User: The target is a UPF0033 domain-containing protein.

Target sequence: MKEINVTGLQCTQAVMAVLRELMPMNDNEEIHVTYEEPNARRDIMALIKRRKYNLIKDDKKLLIISK

Starting minibinder: SERRNIAIIKSLLALYEKADPERKNLIGDVALAYFGDPDENLEKRLEKFMNEELEGKEREIMKKIIDAVKAGDDKELRKAVEELIKELQ

Computed backbone of the complex, before any changes:
Amino acid sequence: MKEINVTGLQCTQAVMAVLRELMPMNDNEEIHVTYEEPNARRDIMALIKRRKYNLIKDDKKLLIISK
Amino acid sequence: SERRNIAIIKSLLALYEKADPERKNLIGDVALAYFGDPDENLEKRLEKFMNEELEGKEREIMKKIIDAVKAGDDKELRKAVEELIKELQ
Repeated sequence: MKEINVTGLQCTQAVMAVLRELMPMNDNEEIHVTYEEPNARRDIMALIKRRKYNLIKDDKKLLIISK
Repeated sequence: SERRNIAIIKSLLALYEKADPERKNLIGDVALAYFGDPDENLEKRLEKFMNEELEGKEREIMKKIIDAVKAGDDKELRKAVEELIKELQ
């Protein structure tokens, strides 16, 4: 399980941080992404959609993602 | 392929870490265009970078990126992003 907090990062910085951790992940691994801004969530969700990753949980200010 | 996408993000991250703040924004927007779902606002930000920050070959390559984004041409987008990475290294 990986954890990352992108609170306070600009949207593009948040996406870069998430991609940095997600790309080398195994299919069974999960990443827990803590965010604050709606725009960061939107861009991370767009990434999930484009890459066809799995959204395991979408909770208040938390996204749990796997490959 | 996923291997190719991993190589691209590794290269963009390396460039991102070395870049000054304005260049970091450009690299982040390119990554968002390639890996995300670009919209009209992202296109306008890329155009602004091209017109205000880039010149010569970098500008020409950015135009290819913007055109590929507008056309929804993933193959041309990948080629142009790879060209930009090579040019910025």

Reply: Every structure and outcome here is predicted, and none comes from measurement.

User: The first round changes binder Tyr34, which grazes target Arg50, to Gln. Does this make the binder less effective?

Reply: Yes, it is predicted to be less effective. No reliable bound arrangement emerges. With so little target contact, the ring may instead support the binder's own fold.

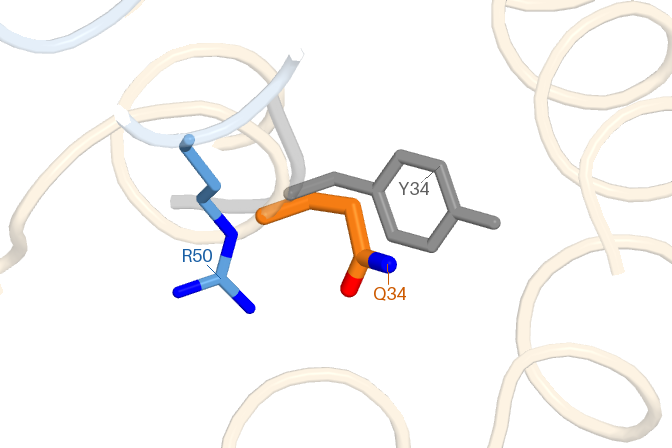
Tyr34 to Gln beside target Arg50, with the old side chain gray, the new one orange and target residues blue. Each close-up shows one of several predicted models, with close polar atoms joined by dashes; a bond that most other predictions lack is treated as absent in the text.

User: Characterise the effect of Phe35 to Arg, in helix 2, where the ring rests against target Leu19 and Arg51.

Reply: Unfavourable: predicted binding suffers. The complex becomes uncertain, plausibly because a positive charge suits neither greasy Leu19 nor positive Arg51.

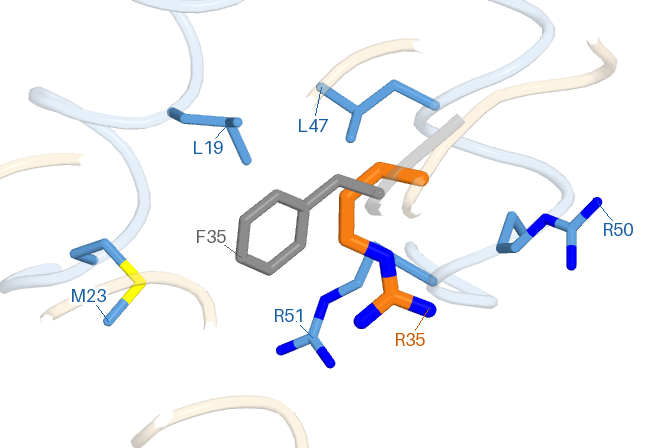
Phe35 to Arg, with target Leu19, Met23 and Arg51.

User: Binder Asn5 brushes target Arg51, and loop residue Asp37 brushes target Ala46 and Lys49. Might Asn5 to Ala with Asp37 to Pro bind more poorly?

Reply: Yes, poorer binding is expected, with no dependable placement. Proline may distort the loop, but the mutations' effects cannot be separated.

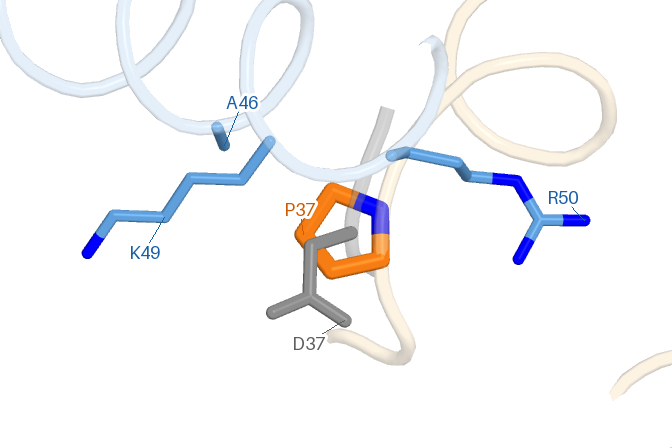
Asp37 to Pro, with target Ala46, Lys49 and Arg50.

User: Does Tyr34 to Trp, at that marginal contact with target Arg50, weaken binding?

Reply: Yes, modelled binding is weaker, and the docking is unclear. Since Gln also loses, this site may need something close to tyrosine's shape.

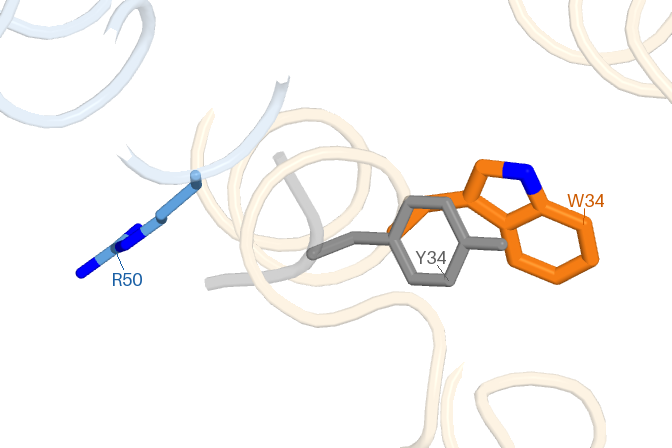
Tyr34 to Trp, with target Arg50.

User: What is the effect of Ile6 to Phe, where helix 1 meets target Met23?

Reply: Neutral: predicted binding is about the same, so the parent sequence stays. Phe also lies against Met23, its extra bulk apparently adding little.

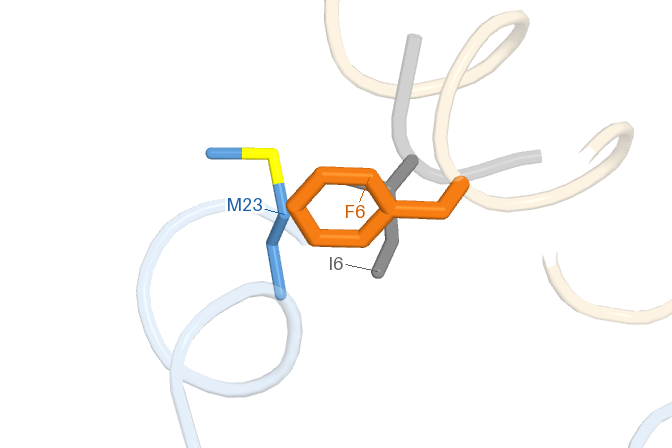
Ile6 to Phe, with target Met23.

User: Gly28 in binder helix 2 lightly touches target Thr12 and Met16. Might Gly28 to Ile bind more poorly?

Reply: Yes, that is the prediction. No convincing complex forms, perhaps because there is no room for a branched side chain.

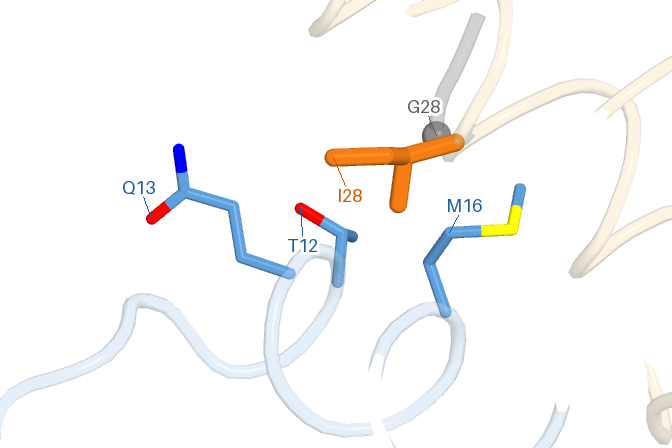
Gly28 to Ile, with target Thr12, Gln13 and Met16.

User: Binder Leu13 sits against target Met16 and Arg20, while Ala33 has no lasting target contact. Does Leu13 to Lys with Ala33 to Arg make the binder less effective?

Reply: Yes, less effective in the predictions, with an unresolved pose. Lysine near Arg20 could trade packing for repulsion, though neither mutation is tested alone.

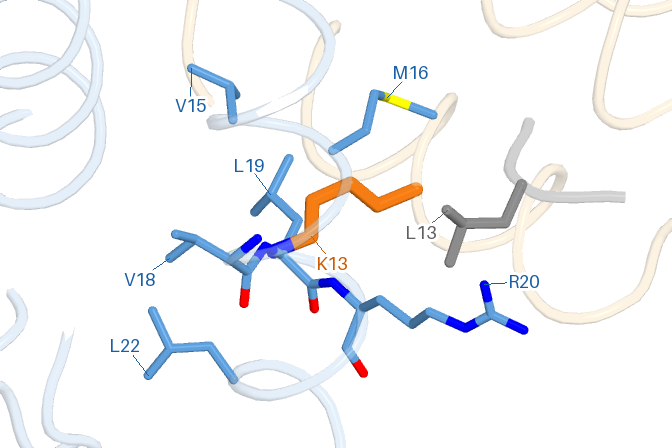
Leu13 to Lys, overlaid on the parent's pose, with target Met16, Leu19 and Arg20.

User: Characterise Leu13 to Phe, against the same target Met16 and Arg20.

Reply: Neutral: computed binding is essentially unaltered, and Leu stays. Phe keeps both partners and adds target Ala17. Binder Glu2 pairs with target Lys67 and binder Asn5 meets target Met23, but binder Glu17 loses its salt bridge to Arg20. These changes may cancel out.

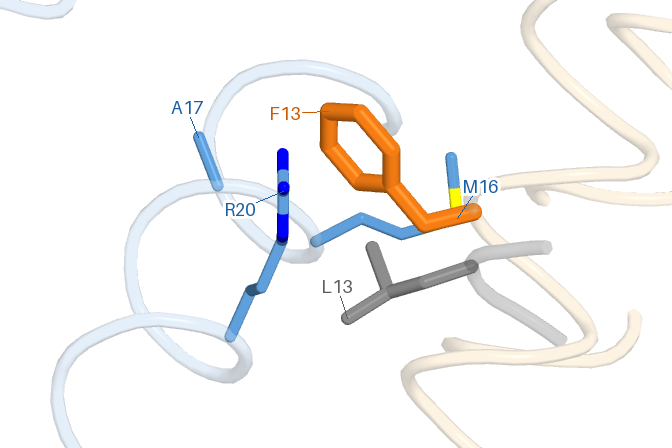
Leu13 to Phe, with target Met16, Ala17 and Arg20.

User: Ile9 in binder helix 1 contacts target Leu19 and Met23, and Asp37 skims target Ala46 and Lys49. Might Ile9 to Phe with Asp37 to Glu bind more poorly?

Reply: No, it is expected to bind far better, and it becomes the parent sequence. Phe9 spans target Met16, Leu19, Arg20 and Met23, while Glu37 lies against target Lys49 and Arg50. Broader hydrophobic coverage and longer reach may both help, but this round cannot divide the credit.

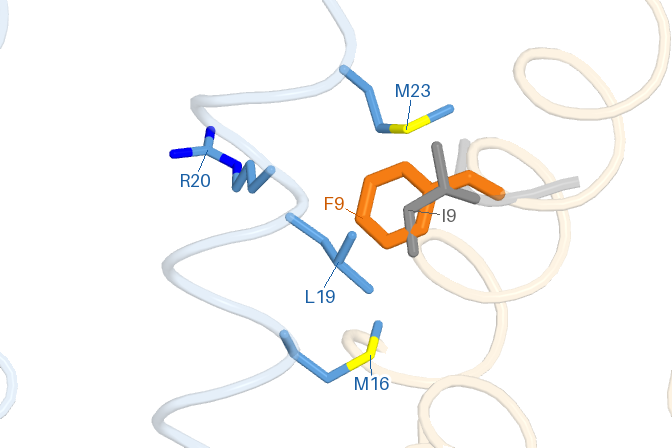
Ile9 to Phe, with target Met16, Leu19, Arg20 and Met23.

User: Does Ile6 to Met, beside target Met23, make this parent less effective?

Reply: No, it is predicted to be more effective, and Met6 is carried forward. Its partner is still Met23, so the contacts alone do not explain the gain. A flexible, unbranched chain may fit better than Ile or Phe.

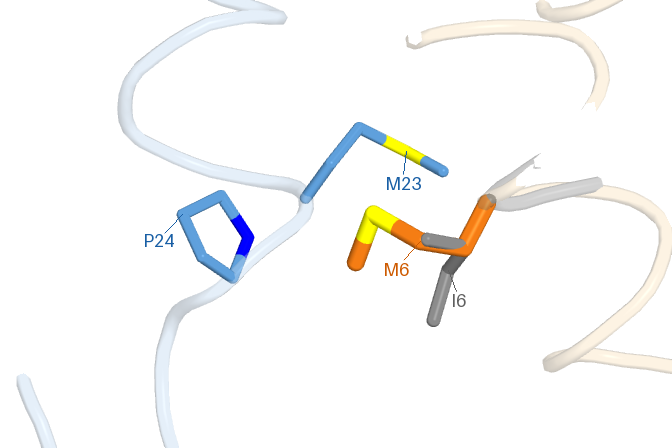
Ile6 to Met, with target Met23 and Pro24.

User: Binder Phe35 now touches target Leu19, Met23 and Arg51, with a backbone hydrogen bond to Arg51. Characterise Phe35 to Met.

Reply: Strongly unfavourable: predicted binding suffers greatly, and the binder has no trustworthy placement. As Arg also loses, the flat ring probably matters beyond simple hydrophobicity.

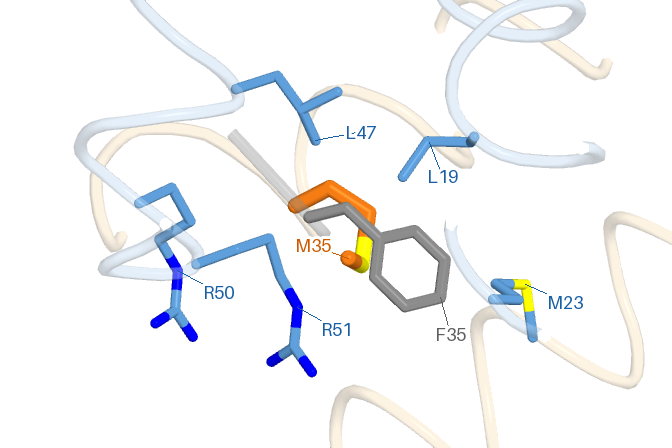
Phe35 to Met, with target Leu19, Met23 and Arg51.

User: Gly36 in the binder's loop now just grazes target Ala46, Leu47 and Arg50. Might Gly36 to Gln bind more poorly?

Reply: Yes, far poorer binding is expected. Gln settles against Ala46, while binder Glu37 loses its packing and backbone hydrogen bond there and gains a backbone hydrogen bond to Arg50. Binder Leu13 also loses target Met16. Glycine probably lets the loop sit close.

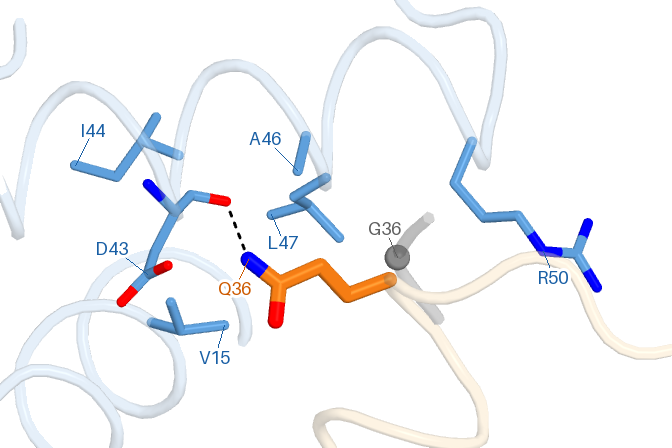
Gly36 to Gln, with target Ala46, Leu47 and Arg50.

User: Leu42 in binder helix 3 makes no sustained target contact. Does Leu42 to Ile weaken binding?

Reply: Yes, modelled binding is much weaker, though Ile also stays clear of the target. Binder Glu37 loses its hold on target Ala46, while binder Glu2, Asn25 and Tyr34 gain polar links to target Arg51, Gln10 and Arg50, respectively. Altered branching may shift the binder's helices, an indirect effect.

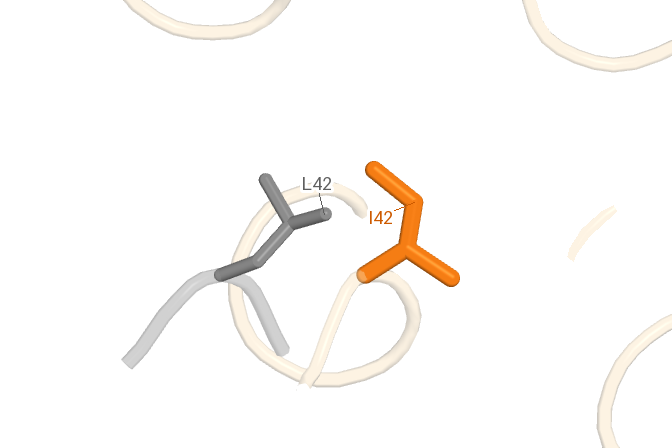
Leu42 to Ile, with the old binder overlaid on the new pose and no target residue close enough to draw.

User: Binder Glu37 touches target Ala46 and Lys49, and bonds backbone to backbone with Ala46. Characterise Glu37 to Asp.

Reply: Very unfavourable: predicted binding falls sharply. Asp exchanges those contacts for a backbone hydrogen bond to target Arg50. Binder Asp74 loses its salt bridge to that arginine, and binder Leu13 loses target Met16. The charge is unchanged, so this reversal suggests that Glu's extra length matters.

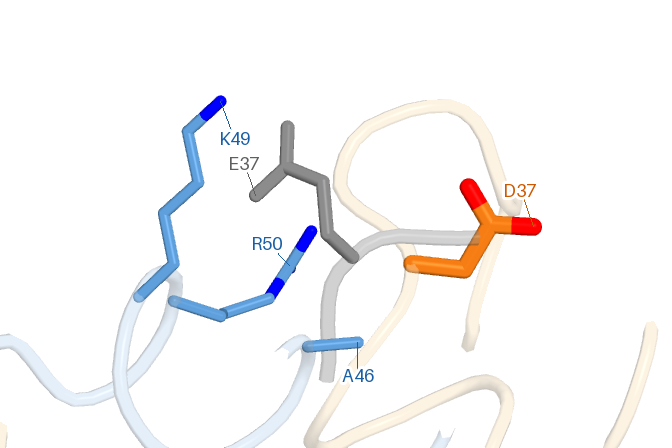
Glu37 to Asp, with target Ala46, Lys49 and Arg50.

User: Binder Phe9 covers target Met16, Leu19, Arg20 and Met23. Might Phe9 to Val bind more poorly?

Reply: Yes, much poorer binding is expected. Val reaches only Leu19 and Met23, as Ile did. Binder Phe35 also loses Met23, and binder Glu37 its backbone bond to target Ala46. The large ring seems to help seat the wider interface.

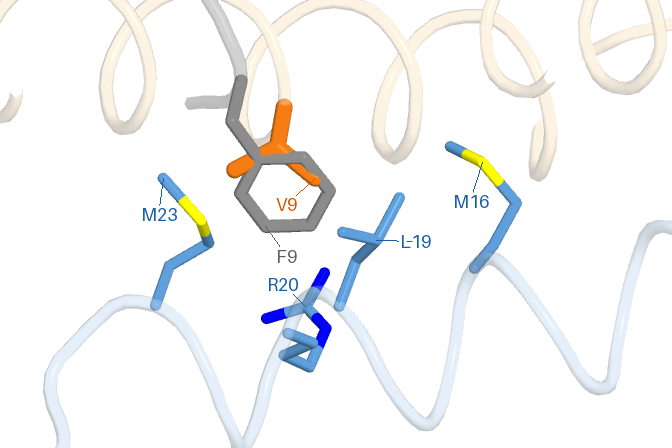
Phe9 to Val, with target Met16, Leu19, Arg20 and Met23.

User: Asp29 in binder helix 2 makes glancing contact with target Thr12. Does Asp29 to Leu make the binder less effective?

Reply: No, it is predicted to be far more effective, and the mutation is kept. Leu nestles against Thr12. Binder Asn41 meets target Arg42, and binder Glu2 and Arg45 form salt bridges with target Arg51 and Asp43, respectively. Leucine probably covers threonine's methyl group without the cost of burying a charge.

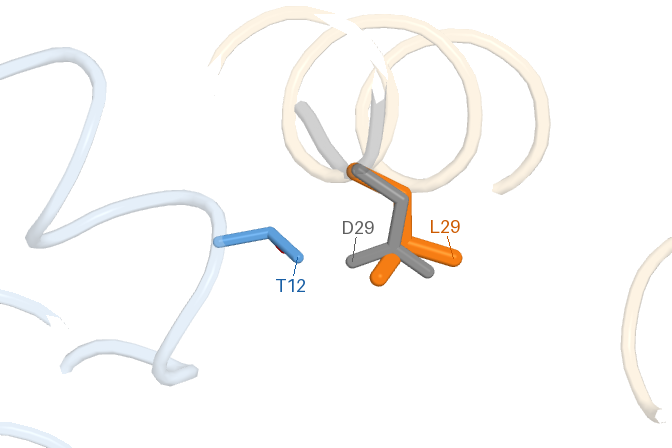
Asp29 to Leu, with target Thr12.

User: Which design ranks best overall?

Reply: The one carrying Ile6 to Met, Ile9 to Phe, Asp29 to Leu and Asp37 to Glu. It is predicted to bind far better than the start, with a confidently modelled interface.

Final sequence: SERRNMAIFKSLLALYEKADPERKNLIGLVALAYFGEPDENLEKRLEKFMNEELEGKEREIMKKIIDAVKAGDDKELRKAVEELIKELQ

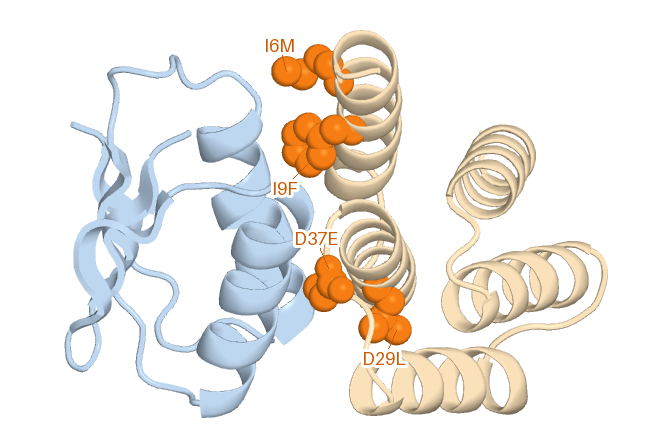
The final complex, with the target pale blue, the binder pale orange and side chains that differ from the start as orange spheres.

User: What does this target want from a binder?

Reply: The predictions favour hydrophobic cover over target Met16, Leu19 and Met23: aromatic Phe at binder positions 9 and 35, flexible Met at 6, and Leu or Phe at 13. They also favour Leu29 against target Thr12, and a loop with Gly36 and the longer acid, Glu37, beside target Ala46. Binder Glu2, Glu17, Arg45 and Asp74 add salt bridges, though none is tested directly.

In the binder, they argue against losing either Phe ring, adding bulk at Gly28 or Gly36, or shortening Glu37. Tyr34 and Leu42 are also best left alone, despite having little or no contact with the target.